# Interface mutations in a nanobody designed against a cyanobacterial GIY-YIG nuclease family protein

Target, a GIY-YIG nuclease family protein from Cyanobacteriota: MSADALLKWKTQILDYQQRVRETKPVQQATLFDIAPNHCDPDRIDPFTLHLQPMAFYRMPDDFGQAALYFVIDSAASLLLYIGETCRSNKRWRGTHGCKDYISSYQDLHYRYQIETAVNIGFWWDAPVERRARQALELSLIQKWRSPFNKENWSRWGQPFK

Starting nanobody, numbered sequentially along the chain: QVQLQESGGGLVQAGGSLRLSCAASGSTFSINIMGWYRQAPGKLRELVAAISRFGYTIYADSVKGRFTISRDNAKNTVYLQMNSLKAEDTAVYYCNAMILRGGKWYDYWGQGTQVTVSS

Predicted starting complex, target first:
Amino acid sequence: MSADALLKWKTQILDYQQRVRETKPVQQATLFDIAPNHCDPDRIDPFTLHLQPMAFYRMPDDFGQAALYFVIDSAASLLLYIGETCRSNKRWRGTHGCKDYISSYQDLHYRYQIETAVNIGFWWDAPVERRARQALELSLIQKWRSPFNKENWSRWGQPFK
Amino acid sequence: QVQLQESGGGLVQAGGSLRLSCAASGSTFSINIMGWYRQAPGKLRELVAAISRFGYTIYADSVKGRFTISRDNAKNTVYLQMNSLKAEDTAVYYCNAMILRGGKWYDYWGQGTQVTVSS
Repeated sequence: MSADALLKWKTQILDYQQRVRETKPVQQATLFDIAPNHCDPDRIDPFTLHLQPMAFYRMPDDFGQAALYFVIDSAASLLLYIGETCRSNKRWRGTHGCKDYISSYQDLHYRYQIETAVNIGFWWDAPVERRARQALELSLIQKWRSPFNKENWSRWGQPFK
Repeated sequence: QVQLQESGGGLVQAGGSLRLSCAASGSTFSINIMGWYRQAPGKLRELVAAISRFGYTIYADSVKGRFTISRDNAKNTVYLQMNSLKAEDTAVYYCNAMILRGGKWYDYWGQGTQVTVSS
């Protein structure tokens, strides 16, 4: 991928995600009620999460039974990938599903001397029930059109091809 | 229709500086990407630098550290500060605007401005 192709690719996704960030969800009753519905994708703002470096992050030993996670280039405010995990998933190996795309992304930014800061954030209030959590994950993938999730490749193409 | 007007070209001694400007008219929104390309006699047009409306910049390897691109989003104006100019920087410099509409990219080009670097 050439430098100008990378700039076009980033700019079109950022144009979309900025519009998502500028759109206010209709959540009037929830502000007056008790707890927000954790199955509501409009209650999760990935850009307010505590971020840890993608190369090094810590999972709490006993904290959180289920999470959504968000891979963000914080230098660009670009949401790259959305995933889910839970404590009962003994096969979870971190962000393995997007690892190659993250590596290619970082290599391109290094090659062209473009600032990047790939980080991960966790939402520990995810549904414990797997189908509900995966439905929420899909809703967030569709809302944000994160480019490393294959569900969005009909929109953006496969990354770096 | 977007129209691009370049200014700031001319003759300069090697090691000198020039500042190019390009104003876009005919657009009511911030242009997605603006940039500069150059073409020397007998050569293909090449990217010099580009900047997105979000401030992301790219540079050709031959100009990194010497040239700086910037923009004013409200004015749809792009600037190229060219320092430590060399004879090989001699070319016609073209302003470029790239607009994303309906999922497709459209390119608009200025008329070009001559930059000549004498030894």

All structures and binding effects described here are model predictions, and experiments might show otherwise.

## Mutant 1

The binder receives isoleucine in place of Arg53 (CDR2) and valine in place of Ile99 (CDR3). Arg53 forms a salt bridge with target Asp15, while Ile99 has no lasting target contact. Bearing these mutations, the binder is predicted to bind more strongly and becomes the current lead. Neither new residue engages the target consistently, and binder Asn32 loses its hydrogen bond to Asp15. The contacts do not explain the gain, and neither mutation can be credited alone.

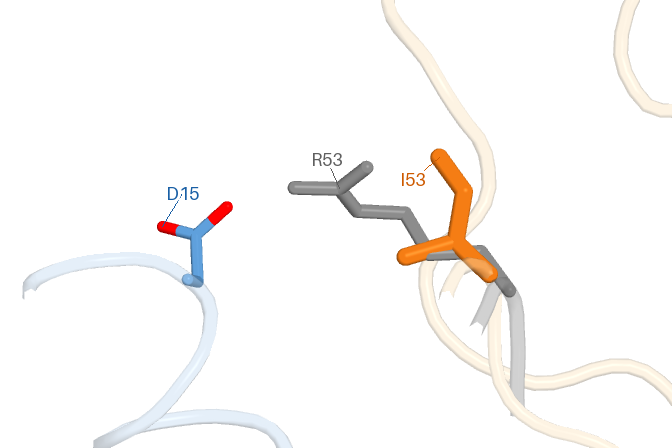
Isoleucine in place of binder Arg53, near target Asp15, with the old side chain gray, the new one orange and the target blue. Each close-up shows one of several predicted models, with close polar atoms joined by dashes; a bond that most other predictions lack is treated as absent in the text.

## Mutant 2

This mutant has alanine in place of Leu100, a CDR3 residue resting against target Gln12. Upon mutation, the complex is predicted to form far less readily. The model cannot place the binder with confidence, suggesting that a methyl group is too small to supply the packing that leucine provides.

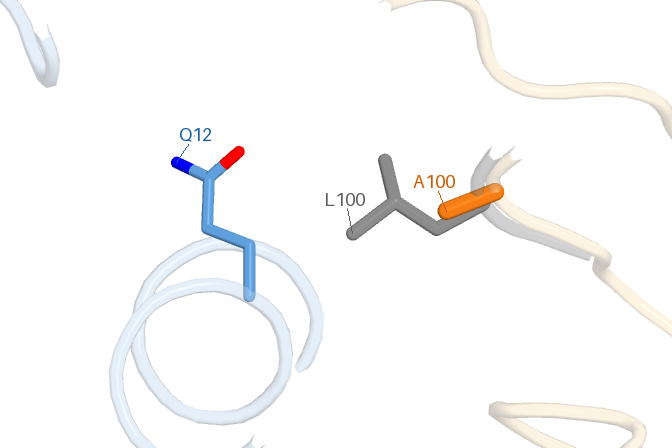
Alanine in place of binder Leu100, overlaid on the earlier pose, with target Gln12.

## Mutant 3

CDR1 takes lysine in place of Asn32, which only grazes target Thr11 and Asp15. Checked in silico, the mutation looks like an improvement, and it joins the current lead. Lys32 lies against Asp15 and forms a salt bridge with it. Its length and positive charge probably suit this carboxylate, which lost its earlier partners in mutant 1.

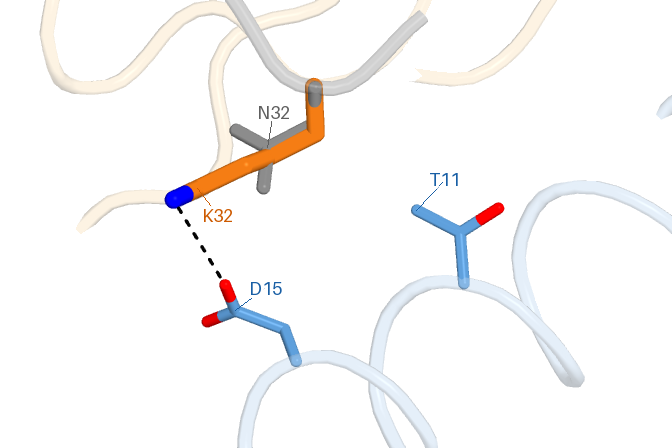
Lysine in place of binder Asn32, with target Thr11 and Asp15.

## Mutant 4

The binder carries arginine in place of Lys32 and tyrosine in place of Phe54. Lys32 pairs with target Asp15, and Phe54, in CDR2, covers Thr11, Leu14, Asp15 and Gln18 on the target helix. Against the current lead, this mutant likely loses on binding. Arg32 keeps the salt bridge but not the packing, while Tyr54 hydrogen-bonds to the side chain and backbone of Asp15 and leaves Gln18. The new polar bonds may not repay the lost packing, although the two effects cannot be separated.

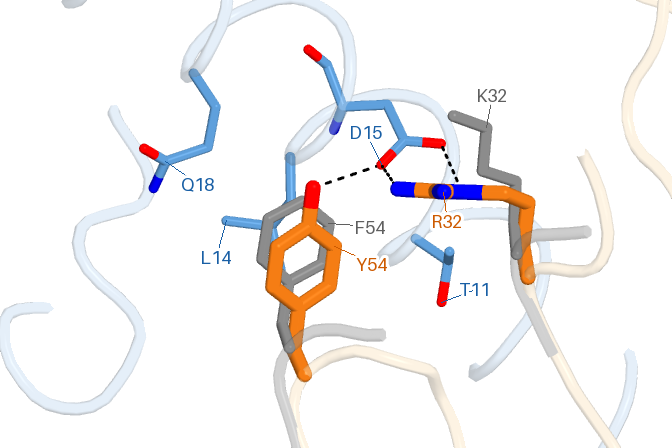
Tyrosine in place of binder Phe54 and arginine in place of Lys32, with target Thr11, Leu14, Asp15 and Gln18.

## Mutant 5

Here methionine is in place of Leu100, the binder's contact with target Gln12. So modified, the binder is expected to engage the target less readily. Met100 reaches both Gln12 and Asp15, but binder Phe54 loses target Gln18, and binder Tyr56 loses its hydrogen bond to the backbone of target Ala76. The longer, more flexible side chain may disturb the seating of CDR2.

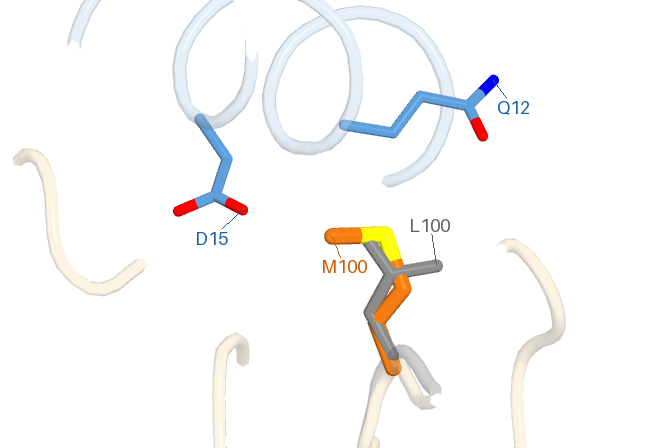
Methionine in place of binder Leu100, with target Gln12 and Asp15.

## Mutant 6

The mutations are valine in place of Ile33 (CDR1) and aspartate in place of Ser52 (CDR2). Ile33 sits against target Leu7, Lys8 and Thr11, whereas Ser52 only brushes Leu7 and Thr11. Together they greatly impair predicted binding. Asp52 contacts Leu7 and hydrogen-bonds to Thr11, but Val33 no longer reaches Lys8, and binder Trp105 loses Thr11. The pose shifts, which may outweigh the new bond.

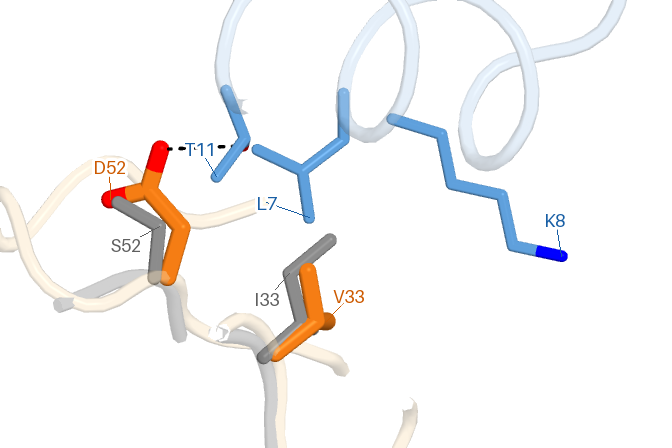
Valine in place of binder Ile33 and aspartate in place of Ser52, with target Leu7, Lys8 and Thr11.

## Mutant 7

CDR2 receives valine in place of Ala50, which makes only marginal contact with target Leu7. With this mutation, the binder is predicted to bind less strongly. Val50 packs against Leu7, but binder Ile58 loses target Asp4, and binder Tyr56 trades its hydrogen bond to target Ala76 for contact with Lys10. Branching so close to the backbone may displace these neighbors.

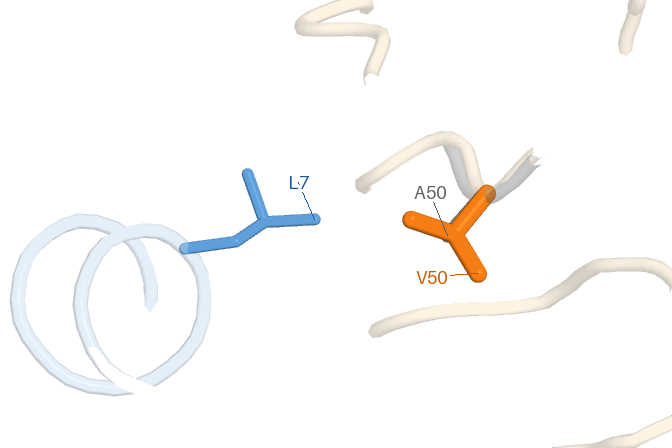
Valine in place of binder Ala50, with target Leu7.

## Mutant 8

This mutant has methionine in place of Phe54, whose ring spans target Thr11, Leu14, Asp15 and Gln18. Upon mutation, the modelled complex forms far less readily. No reliable pose emerges. Hydrophobicity alone appears insufficient here, probably because a flexible chain cannot cover the helix as a flat, rigid ring does.

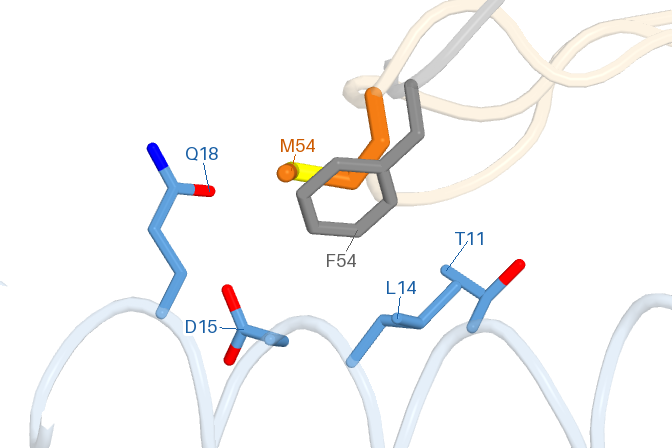
Methionine in place of binder Phe54, with target Thr11, Leu14, Asp15 and Gln18.

## Mutant 9

CDR2 carries aspartate in place of Ser52 and phenylalanine in place of Tyr56. Ser52 lightly touches target Leu7 and Thr11, while Tyr56 lies against Leu14 and Ala76 and hydrogen-bonds to the loop backbone at Ala75 and Ala76. In silico, the pair looks like an improvement, and both mutations enter the current lead.

Asp52 packs against Leu7 and Thr11 and hydrogen-bonds to the latter. Phe56 keeps the ring contacts without the hydrogen bonds, and binder Ile58 loses target Ile114. The carboxylate may be a good acceptor for the threonine hydroxyl, but the same bond appears in mutant 6, so it does not ensure a gain.

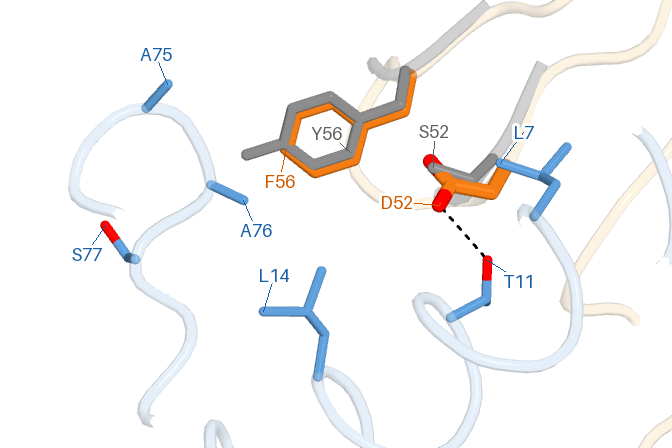
Phenylalanine in place of binder Tyr56 and aspartate in place of Ser52, with target Leu7, Thr11, Leu14, Ala75 and Ala76.

## Mutant 10

The binder takes leucine in place of Ala50, at the fringe of target Leu7. Against the current lead, it likely ties on binding, and Ala50 is kept. Leu50 contacts target Asp4 and Leu7, and binder Ile58 regains target Ile114. Added bulk brings no evident benefit, but its tolerance suggests that valine's cost lay in shape, or in the earlier background.

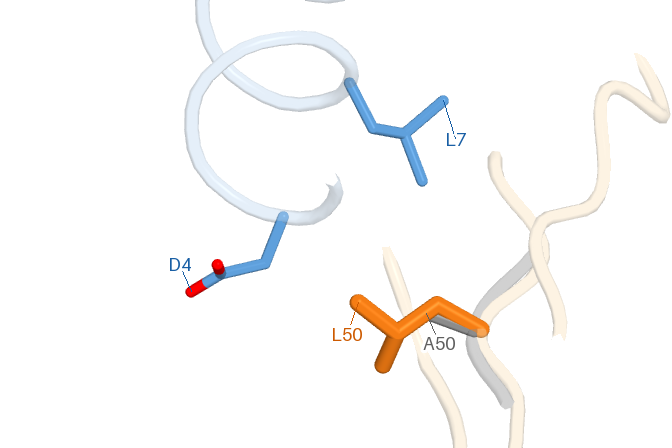
Leucine in place of binder Ala50, with target Asp4 and Leu7.

## Mutant 11

This mutant combines leucine in place of Phe54 with glutamine in place of Ile58. In CDR2, Phe54 covers the target helix from Thr11 to Gln18, and Ile58 contacts Ala3, Asp4 and Leu7. The binder is now expected to engage the target less readily. It adopts a different pose, with Leu54 making no persistent contact and Gln58 lying against the target's Phe56. Altering nonpolar contacts at both ends of the helical patch probably undermines the original arrangement.

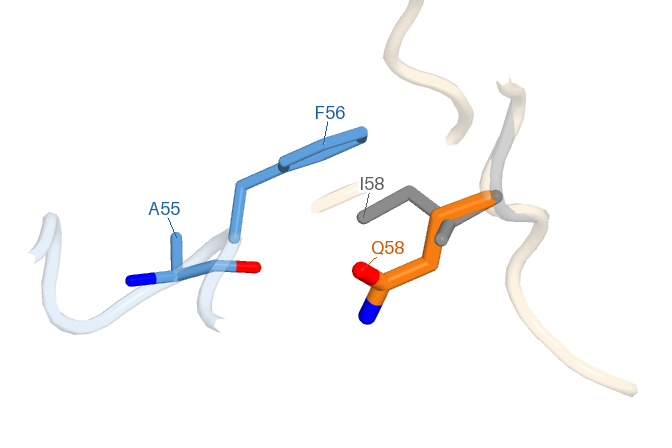
Glutamine in place of binder Ile58, with the earlier binder overlaid and target Ala55 and Phe56 shown.

## Mutant 12

CDR3 receives phenylalanine in place of Leu100 and glutamate in place of Trp105. Leu100 touches target Gln12, and Trp105 lies across Lys8, Thr11 and Gln12. The pair severely weakens predicted binding. The binder docks differently: Phe100 meets target Lys99, Asp100 and Ser103, while Glu105 hydrogen-bonds to target Tyr57 and forms salt bridges with Arg58 and Lys99. These contacts apparently cannot replace the original packing, though either mutation could be responsible.

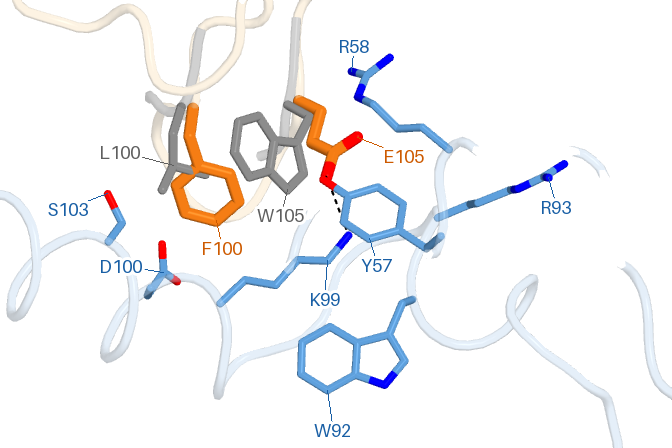
Glutamate in place of binder Trp105 and phenylalanine in place of Leu100, with the earlier binder overlaid and target Tyr57, Arg58, Lys99, Asp100 and Ser103 shown.

## Mutant 13

The mutations are tyrosine in place of Phe54, which spans target Thr11 to Gln18, and glutamine in place of Leu100, which rests on target Gln12. Bearing both, the binder is predicted to bind far less strongly. Tyr54 hydrogen-bonds to Asp15 but leaves Thr11, and Gln100 hydrogen-bonds to Gln12. Binder Trp105 loses Thr11 and Gln12, and binder Lys32 stops packing against Asp15. As in mutant 4, hydrogen bonds seem a poor exchange for close packing.

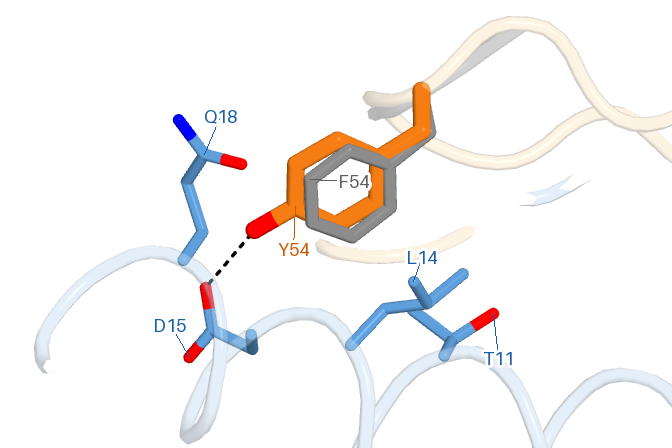
Tyrosine in place of binder Phe54, with target Thr11, Leu14, Asp15 and Gln18.

## Mutant 14

The binder has leucine in place of Ile33 and aspartate in place of Thr57 (CDR2). Ile33 contacts target Leu7, Lys8 and Thr11, and Thr57 skims target Ile114. Upon these mutations, the complex is predicted to form much less readily. In a different pose, Leu33 meets the target's Pro53 and Phe56, and Asp57 grazes the latter. Either the altered branching or the added charge might disfavor the original site.

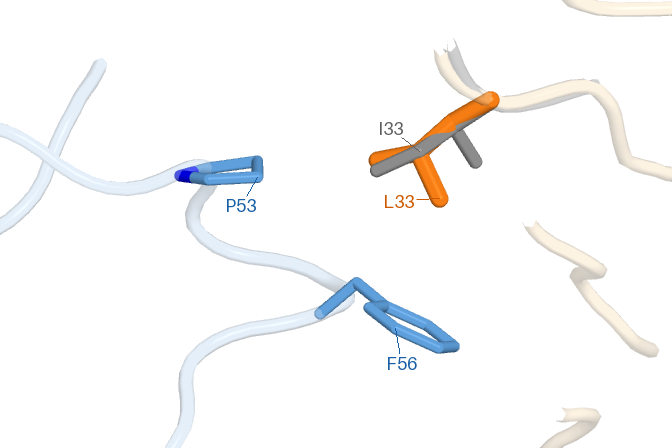
Leucine in place of binder Ile33, with the earlier binder overlaid and target Pro53 and Phe56 shown.

## Mutant 15

This mutant carries threonine in place of Ile53 and glutamate in place of Asp107 (CDR3). The original residues make only glancing contact with target Asp15 and Lys8, respectively. Checked in silico, the pair looks neutral and is not retained. Neither new side chain holds a target contact, although binder Leu100 now reaches Asp15. Both positions are probably peripheral.

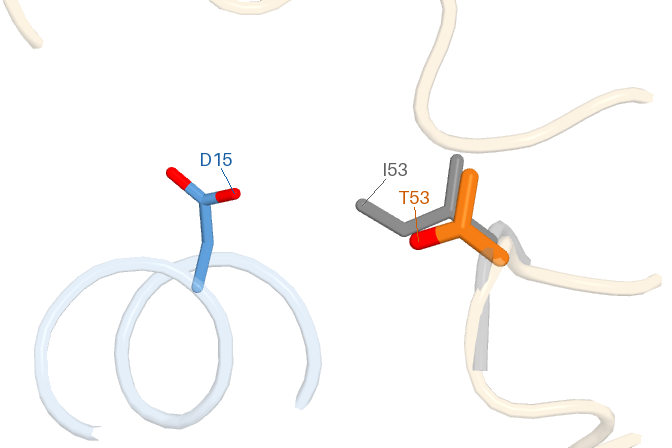
Threonine in place of binder Ile53, near target Asp15.

## Mutant 16

CDR3 takes glutamate in place of Leu100, which lies against target Gln12. Against the current lead, this mutant likely loses by a wide margin. Glu100 finds no stable partner and the pose shifts, with binder Trp105 losing target Thr11 and Gln12 and binder Lys32 no longer packing against Asp15. A carboxylate removes nonpolar surface and may also be repelled by target Asp15.

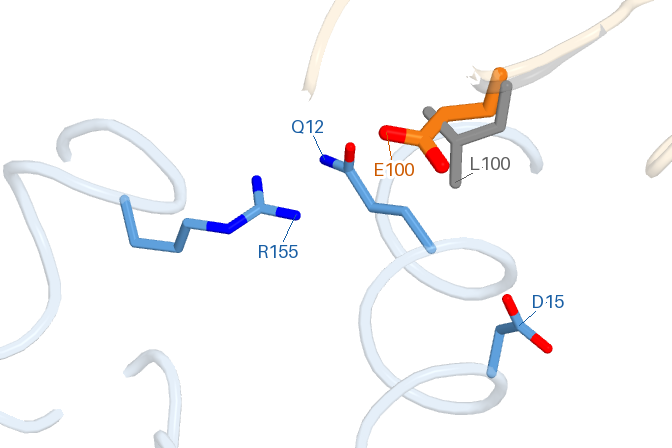
Glutamate in place of binder Leu100, with target Gln12, Asp15 and Arg155.

## Mutant 17

The binder receives valine in place of Ile33, which contacts target Leu7, Lys8 and Thr11, and arginine in place of Ile53, which just reaches target Asp15. It is now expected to bind less readily. Arg53 restores the starting salt bridge to Asp15, but Val33 keeps only Thr11, a contact that binder Trp105 loses, as in mutant 6. With binder Lys32 available to Asp15, a second cation may add little.

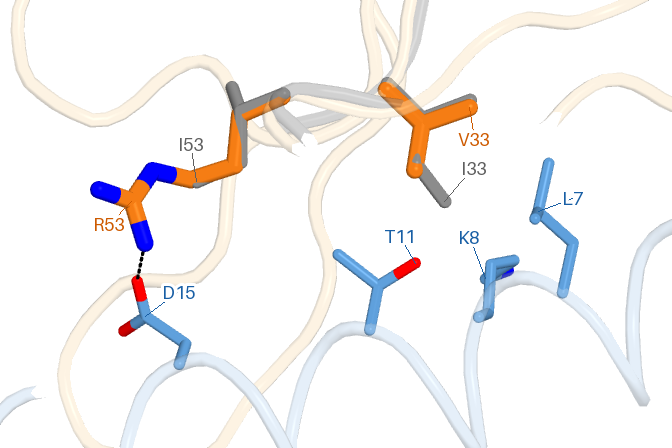
Valine in place of binder Ile33 and arginine in place of Ile53, with target Leu7, Lys8, Thr11 and Asp15.

## Mutant 18

This mutant has alanine in place of Ile33, removing most of the side chain that meets target Leu7, Lys8 and Thr11. The mutation leaves predicted binding about unchanged, and Ile33 is kept. Ala33 scarcely reaches Leu7, while binder Phe56 moves from target Leu14 and Ala76 to Leu7, Lys10 and Ile114. This rearrangement may compensate, so reduced bulk at position 33 cannot by itself explain the valine-containing mutants.

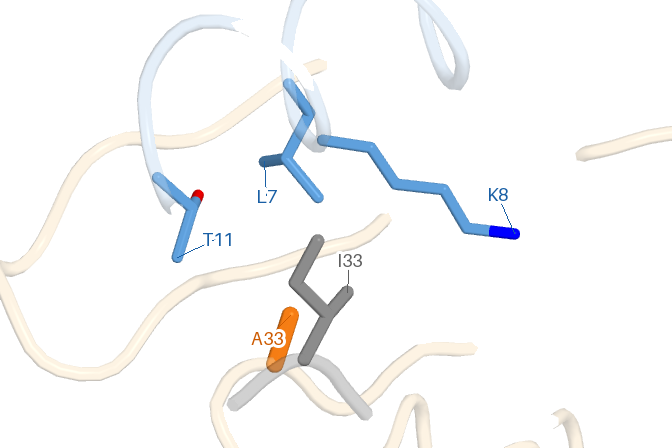
Alanine in place of binder Ile33, with target Leu7, Lys8 and Thr11.

## The final design and what the target favors

The best design is mutant 9, which is predicted to bind far better than the starting nanobody. It carries lysine in place of Asn32, aspartate in place of Ser52, isoleucine in place of Arg53, phenylalanine in place of Tyr56 and valine in place of Ile99.

Final sequence: QVQLQESGGGLVQAGGSLRLSCAASGSTFSIKIMGWYRQAPGKLRELVAAIDIFGFTIYADSVKGRFTISRDNAKNTVYLQMNSLKAEDTAVYYCNAMVLRGGKWYDYWGQGTQVTVSS

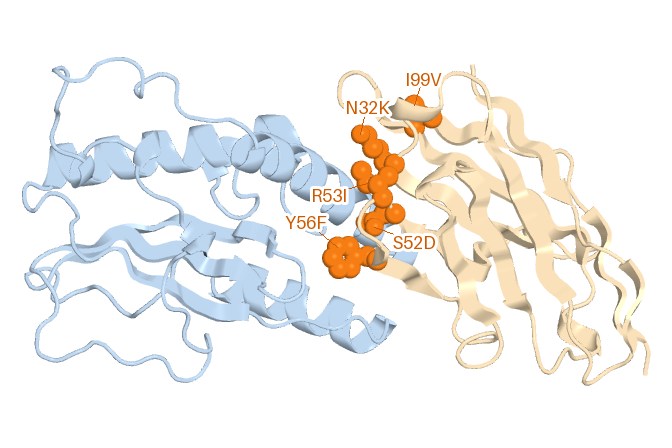
The final complex, with the target pale blue, the binder pale orange and the side chains that differ from the start shown as orange spheres.

The confidently modelled interface follows the target's helical face from Ala3 to Gln18. Along it, the predictions favor well-fitted nonpolar side chains, above all binder Phe54 over target Thr11, Leu14, Asp15 and Gln18, and binder Leu100 against target Gln12. Binder Ile58, Met98 and Trp105 extend this coverage, and binder Phe56 links target Leu14 to Ala76, though none of these four is tested alone.

The favored polar contacts are few: binder Lys32 pairs with target Asp15, binder Asp52 hydrogen-bonds to target Thr11, and framework Tyr37 hydrogen-bonds to target Asp4. The binder tolerates alanine at position 33, leucine at 50, and threonine at 53 together with glutamate at 107.

The predictions disfavor every tested mutant that replaces binder Phe54 or Leu100, as well as valine at 50 and the combinations with valine or leucine at 33. More generally, they argue against giving up packing along the helix to gain a hydrogen bond or salt bridge.